Engineer: The target is a peptidase S24/S26A/S26B/S26C domain-containing protein from Oscillospiraceae.

Target sequence: MSEKVSLNDMAPVIRDALDNHGEVSFVSAGRSMLPLIRDRKDTITLVKPKKAIKPGDIVFYQRDNGQFVLHRVMFINSGAFVMRGDNQWDNEYNIRSDQIIGVLKSFERDGKVHNVTDSDYLMYVKFLSVIRFIRKTYYGFKSKVYKFVKYLVKR

Starting nanobody: EVQLQASGGGLVQPGGSLRLSCAASGIIIRGGIMSWYRQAPGKQREVVATIFPRPLAHYQDSVEGRFTISRDMAKNTVYLQMNSLKPEDTAVYFCNALIIADVEDDYWGQGTQVTVSS

Computed backbone of the complex, before any changes:
Amino acid sequence: MSEKVSLNDMAPVIRDALDNHGEVSFVSAGRSMLPLIRDRKDTITLVKPKKAIKPGDIVFYQRDNGQFVLHRVMFINSGAFVMRGDNQWDNEYNIRSDQIIGVLKSFERDGKVHNVTDSDYLMYVKFLSVIRFIRKTYYGFKSKVYKFVKYLVKR
Amino acid sequence: EVQLQASGGGLVQPGGSLRLSCAASGIIIRGGIMSWYRQAPGKQREVVATIFPRPLAHYQDSVEGRFTISRDMAKNTVYLQMNSLKPEDTAVYFCNALIIADVEDDYWGQGTQVTVSS
Repeated sequence: MSEKVSLNDMAPVIRDALDNHGEVSFVSAGRSMLPLIRDRKDTITLVKPKKAIKPGDIVFYQRDNGQFVLHRVMFINSGAFVMRGDNQWDNEYNIRSDQIIGVLKSFERDGKVHNVTDSDYLMYVKFLSVIRFIRKTYYGFKSKVYKFVKYLVKR
Repeated sequence: EVQLQASGGGLVQPGGSLRLSCAASGIIIRGGIMSWYRQAPGKQREVVATIFPRPLAHYQDSVEGRFTISRDMAKNTVYLQMNSLKPEDTAVYFCNALIIADVEDDYWGQGTQVTVSS
């Protein structure tokens, strides 16, 4: 019978793999980090943090309900992390340091590995607010065009 | 629908070997976190071995050095080679595929019985 018990088993496995081998990789699921990381297409590589986690870092953490999440650190408030996916609009507050499992080192899309230190990635981060605004406007316009086309098809 | 098909169980004497196989779809094999679990009668299910893409294997302490997990991308199959089997390895073995972050897809194969007895 299918259940989510494997999530609880897998957190220690991922932590041990990071401790023993320095990094782990797997295909990421979810749409919260679009356009950077695509659902079930792009491979992420996580490392154990060697330095203090900073705003702008992308972290892999486990919520209290057991869910694994890959989101960007927006800021740190009184020792707690505030997270948000690049494709999301609302912040997630009060993430503790003990919930953090790993930090994104790189990701692979379309056969190319992108490190979080690469200039093209840093440019993306620099203009992220503009990118997010453009995407919001585009999808708002696309929705209006779809509704208009649907209206025209009706008699 | 993703289907996992586990096979290769059986009865074996202590010190013997078995190889379990778990076939899956290509995307699951290529990118997923693949694991073998086992459940002995009256006990909780436990993870035995895990393999990540860019192959990195992780083992339960009790099986390390005796079991080897591997992935064959051409055949879309994950194997568990079990050597130096002991009576305490007797259990139903399950393969599992996990795809995570934000969305959790958890896939299980049917169990295959491994019995180690003299």

Analyst: All structures and binding effects here are model predictions, so experiments might show something different.

Engineer: Numbering sequentially along each chain, tell me if V103G in the binder's CDR3 compromises binding.

Analyst: Yes, predicted binding is compromised. Valine rests against target G30, while glycine only grazes target Q67. Some contacts form elsewhere, but binder I33 and T50 leave target M10, and binder R54 loses its salt bridge to target E108. Added loop flexibility may unsettle the fit.

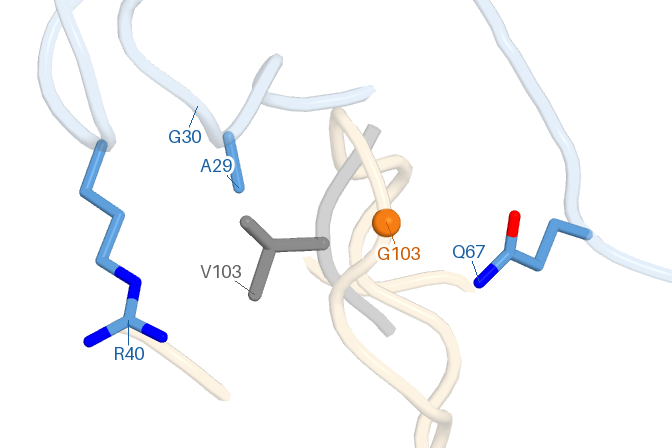
V103G near target G30 and Q67, with the old side chain gray, the new one orange and target residues blue. Here and below, any dashes link polar atoms that lie close in one sampled model; the text goes by what most predictions agree on, which may be fewer bonds.

Engineer: Is binding better after I100L, also in CDR3, or not?

Analyst: Not. It's predicted to be worse. Both residues nestle against target F26, F60 and F68 and form a backbone hydrogen bond with A29. Those contacts don't explain the drop, though isoleucine's branching may fit this aromatic patch better.

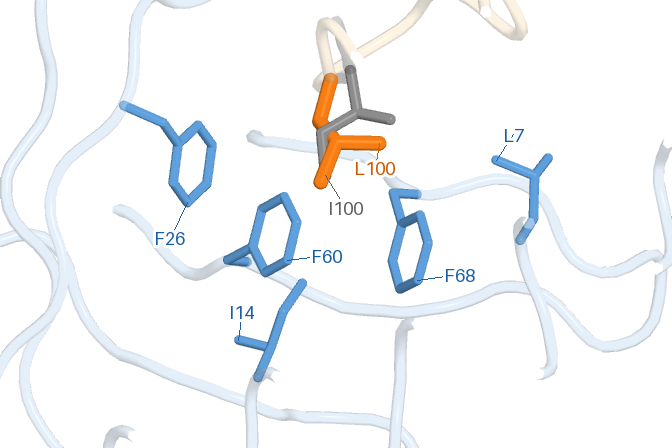
I100L with target F26, F60 and F68.

Engineer: I'm deciding whether to order the CDR3 variant D106Q. Does it bind better or worse?

Analyst: Neither, it's predicted to be about the same. Aspartate's hydrogen bond to target S6 goes, and glutamine only brushes target L7. Binder R54 gains a hydrogen bond to target S25, which may compensate. The starting design remains the baseline.

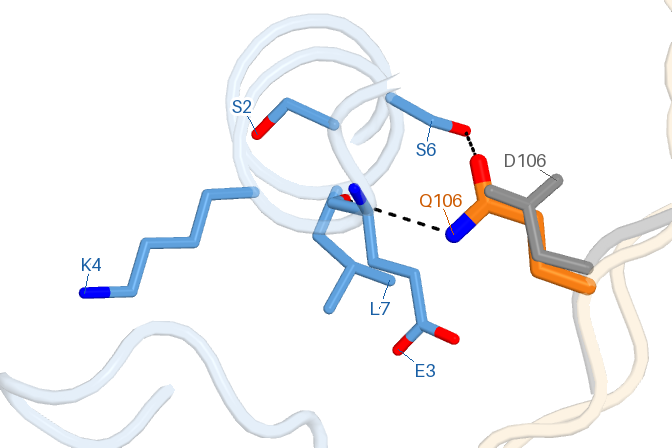
D106Q with target S6 and L7.

Engineer: Explain briefly how P53A in CDR2 changes binding.

Analyst: It boosts predicted binding. Proline lies against target S25 and F26. Alanine keeps the S25 contact and adds a backbone hydrogen bond to it, plausibly because alanine has the amide hydrogen that proline lacks. Binder E104 also gains a salt bridge to target K4. P53A joins the baseline.

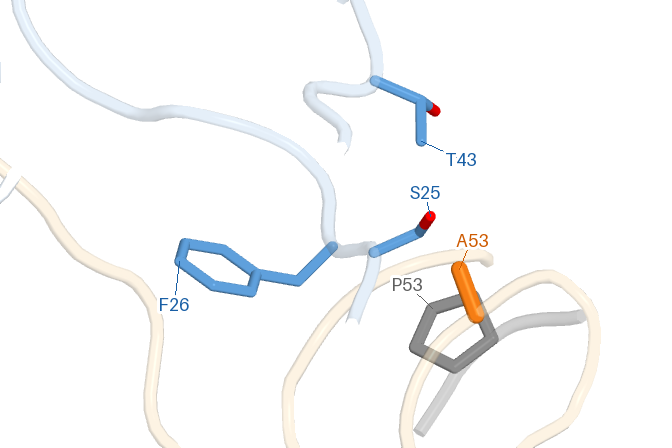
P53A with target S25 and F26.

Engineer: Tell me if A101G with V103G, both in CDR3, compromises binding.

Analyst: No, predicted binding is intact. Position 101 gives up contact with target F68 and V69, but its backbone hydrogen bond to target A29 passes to binder D102. V103 has little contact in this baseline, which may be why glycine is tolerated now. Neither mutation is kept.

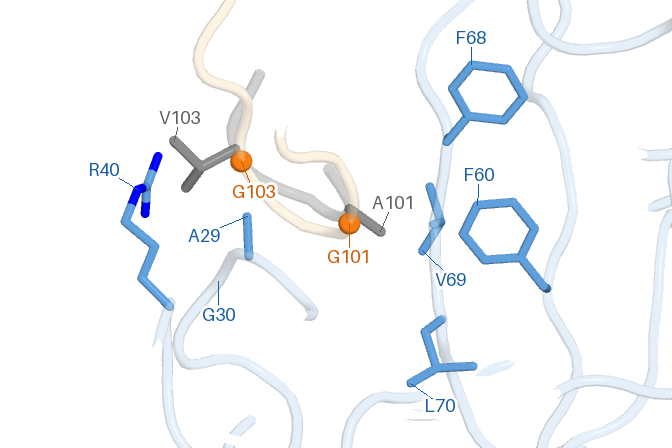
A101G and V103G with target A29, G30, F68 and V69.

Engineer: Is binding better after H58N in CDR2, or not?

Analyst: Not better; the prediction is essentially unchanged. Histidine touches V13, D16 and A17 on a target helix. Asparagine keeps V13 and A17 and hydrogen-bonds to D16, apparently an even trade. The baseline stays.

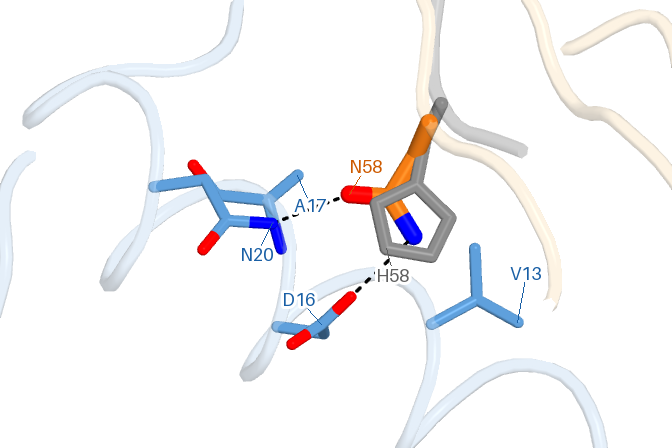
H58N with target V13, D16 and A17.

Engineer: Suppose I order A53N. Better or worse than the baseline?

Analyst: Neither, by the prediction, so alanine stays. Asparagine keeps the backbone hydrogen bond to target S25 and reaches F26, while binder E104 loses its salt bridge. This supports the idea that a free backbone amide matters most at 53.

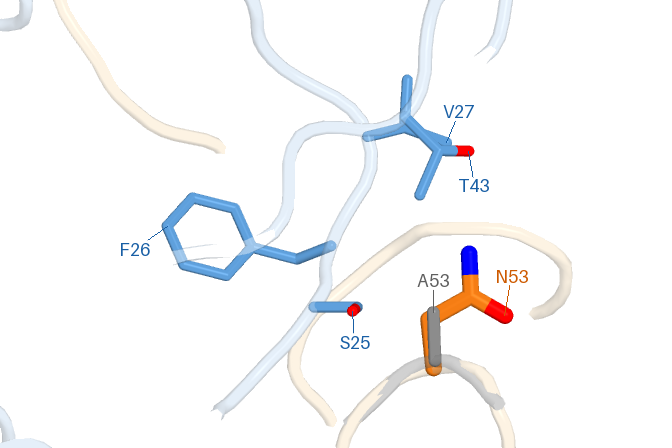
A53N with target S25 and F26.

Engineer: What does G31T in CDR1 do together with H58N?

Analyst: The pair boosts predicted binding. Glycine's backbone hydrogen bond to target V27 gives way to threonine contacts with V27 and R40, and binder R30 also settles against V27. N58 again hydrogen-bonds to target D16. Since H58N alone was neutral, threonine's added surface probably helps, either by itself or with N58. Both join the baseline.

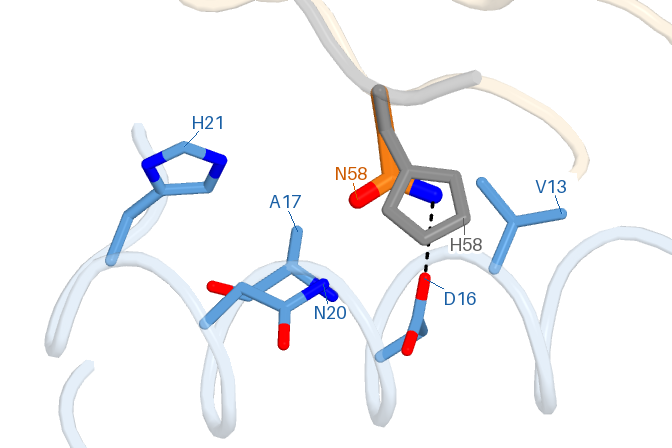
H58N, one of the paired mutations, with target V13, D16 and A17.

Engineer: Tell me if D102E in CDR3 compromises binding.

Analyst: Yes, modelled binding suffers. Aspartate hydrogen-bonds to target S32 and the L70 backbone, and its own backbone pairs with that of F68. Glutamate replaces all this with a backbone hydrogen bond to target Q67. The charge is the same, so the extra length probably spoils the geometry.

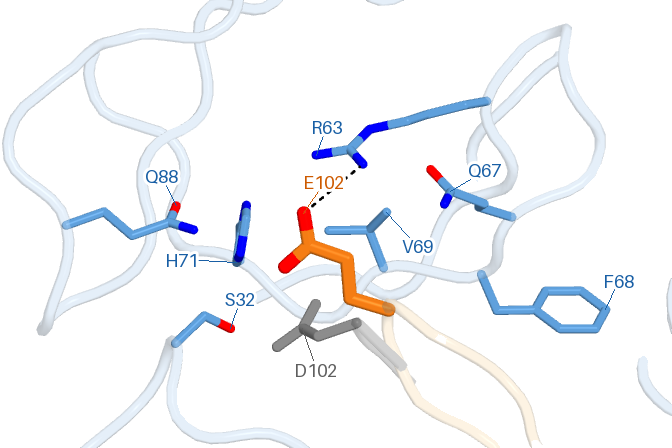
D102E with target S32, Q67 and F68.

Engineer: Is binding better after L98M in CDR3, or not?

Analyst: Not better; it's predicted to be about level, so leucine stays. Methionine keeps leucine's contacts with target L7 and M10 and adds S6, which binder Y37 lets go. Either hydrophobic side chain seems to suit this helix.

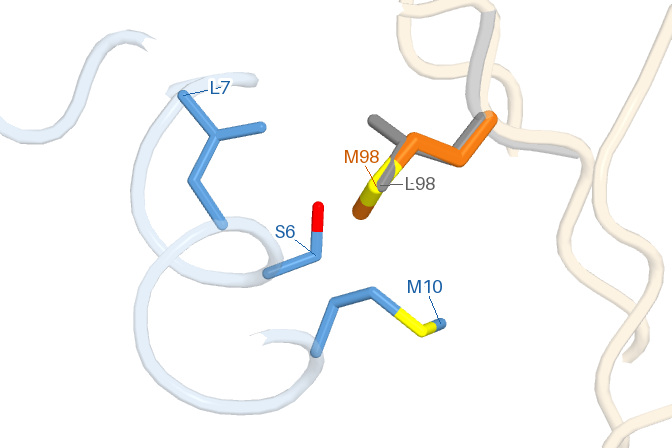
L98M with target S6, L7 and M10.

Engineer: I'm weighing an order for E104V in CDR3. Better or worse?

Analyst: Much worse; predicted binding drops sharply. Glutamate forms a salt bridge with target K4 and touches L7 and Q67, whereas valine keeps only L7. Binder R30 and T31 also leave target V27. Both reach and charge may matter, since A53N lost that salt bridge without a penalty.

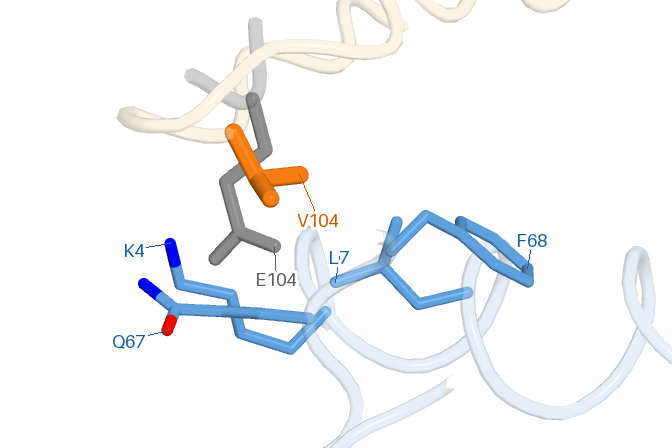
E104V with target K4, L7 and Q67.

Engineer: Explain briefly how A57G in CDR2 changes binding.

Analyst: It leaves predicted binding as is, and isn't kept. Both residues only skim target H21. Nearby, binder P55 takes over from L56 against target H21 and V24, so the loop seems to rearrange at little cost.

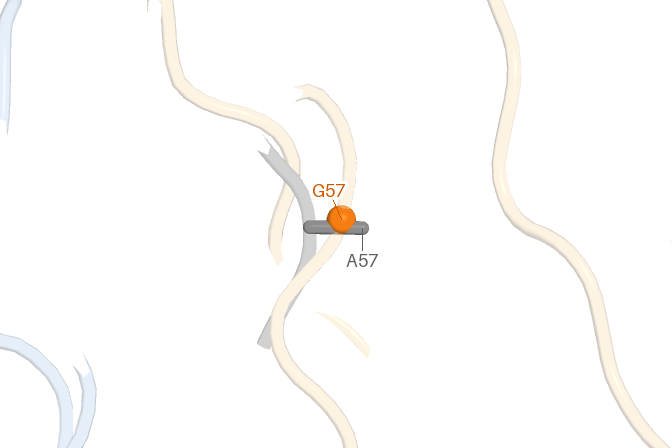
A57G, with no target residue close enough to be drawn.

Engineer: Tell me if F52R in CDR2 with V103R in CDR3 compromises binding.

Analyst: Yes, severely in the prediction, which finds no reliable placement for the binder. F52 had filled a hydrophobic patch of target M10, V13, I14, V24 and F26, and V103 had touched target A29. Burying a charge in that patch would probably be costly, but the mutations' effects can't be separated.

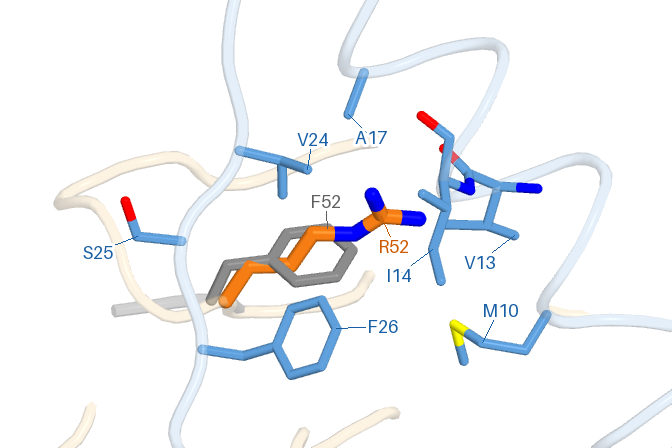
F52R, with the variant laid onto the earlier design's pose, near target M10, V13, I14, V24 and F26.

Engineer: Is binding better after L56I in CDR2, or not?

Analyst: Not better; computed binding hardly moves, and leucine stays. Isoleucine keeps target H21 and trades V24 for E23. This site seems less particular about branching than position 100.

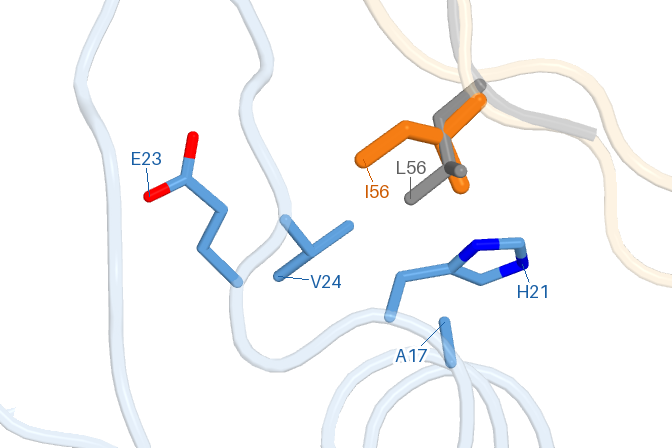
L56I with target H21, E23 and V24.

Engineer: Should I order D102I? Does it bind better or worse than the baseline?

Analyst: Far worse, as modelled. The hydrogen bonds to target S32, F68 and L70 vanish, leaving a faint contact with Q67. Binder R30 and T31 lose target V27 too. Taken with D102E, this suggests the site needs a side chain that is both short and polar.

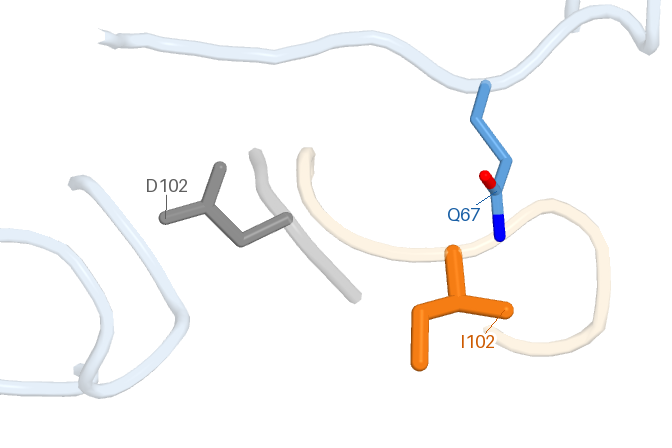
D102I near target Q67, with the old binder laid onto the new pose.

Engineer: How does R30S in CDR1 change binding?

Analyst: It leaves predicted binding about where it is. Arginine lies against target V27 and hydrogen-bonds to the K41 backbone, while serine scarcely reaches V27. Binder T31 loses V27 as well, but binder E104 gains a hydrogen bond to the target F68 backbone. The V27 contacts look dispensable here, though the baseline keeps arginine.

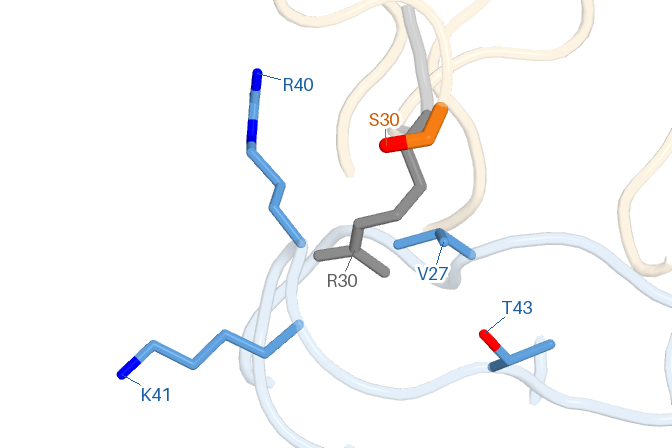
R30S with target V27 and K41.

Engineer: Tell me if F52L in CDR2 with A101N in CDR3 compromises binding.

Analyst: Yes, predicted binding falls steeply. Of the hydrophobic patch that phenylalanine covers, leucine retains only target V24. Asparagine trades alanine's contacts with target A29, F68 and V69 for F60 and hydrogen bonds to S28 and the L70 backbone. Leaving the patch underfilled is a plausible cause, but neither mutation appears alone.

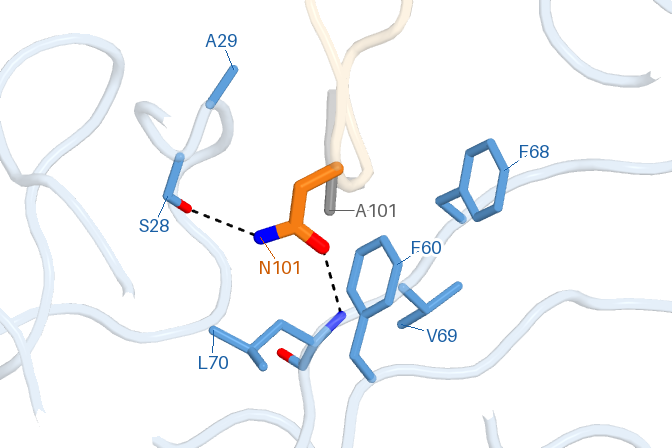
A101N, one of the paired mutations, with target S28, A29, F60 and L70.

Engineer: Is binding better after I100Q, or not?

Analyst: Not. It's predicted to be much worse. Glutamine still touches target F26 and F60, but loses the backbone bond to A29 and swaps nonpolar contact with F68 for a hydrogen bond to its backbone. A polar amide likely suits these rings poorly, and I100L suggests shape matters too.

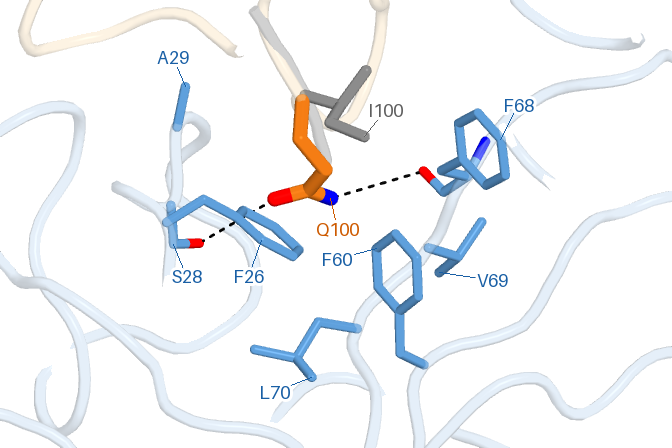
I100Q with target F26, A29, F60 and F68.

Engineer: Which design comes out best overall?

Analyst: The baseline from round 8, carrying G31T, P53A and H58N. It is predicted to bind far better than the start, with a confidently modelled interface.

Final sequence: EVQLQASGGGLVQPGGSLRLSCAASGIIIRTGIMSWYRQAPGKQREVVATIFARPLANYQDSVEGRFTISRDMAKNTVYLQMNSLKPEDTAVYFCNALIIADVEDDYWGQGTQVTVSS

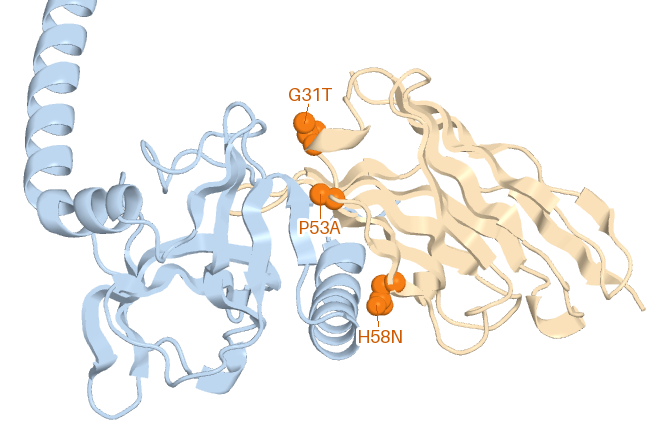
The final complex, with the target pale blue, the binder pale orange and side chains that differ from the start as orange spheres.

Engineer: So what does this target want from a binder?

Analyst: The predictions favor hydrophobic anchors with well-placed polar groups around them. Binder I100 suits target F26, F60 and F68. Binder F52 covers the patch around target M10, V13 and V24, though evidence for needing its ring comes only from paired mutations. Aspartate is favored at 102 for target S32 and the L70 backbone, and glutamate at 104 for target K4 and Q67.

They also favor a backbone amide at 53 to pair with target S25, and threonine at 31 alongside asparagine at 58. Binder positions 30, 56, 57, 98 and 106 tolerate the replacements tried.

The changes to avoid are proline at 53, leucine or glutamine at 100, a longer or nonpolar side chain at 102, and valine at 104. Replacing F52 looks risky, and glycine at 103 is neutral at best.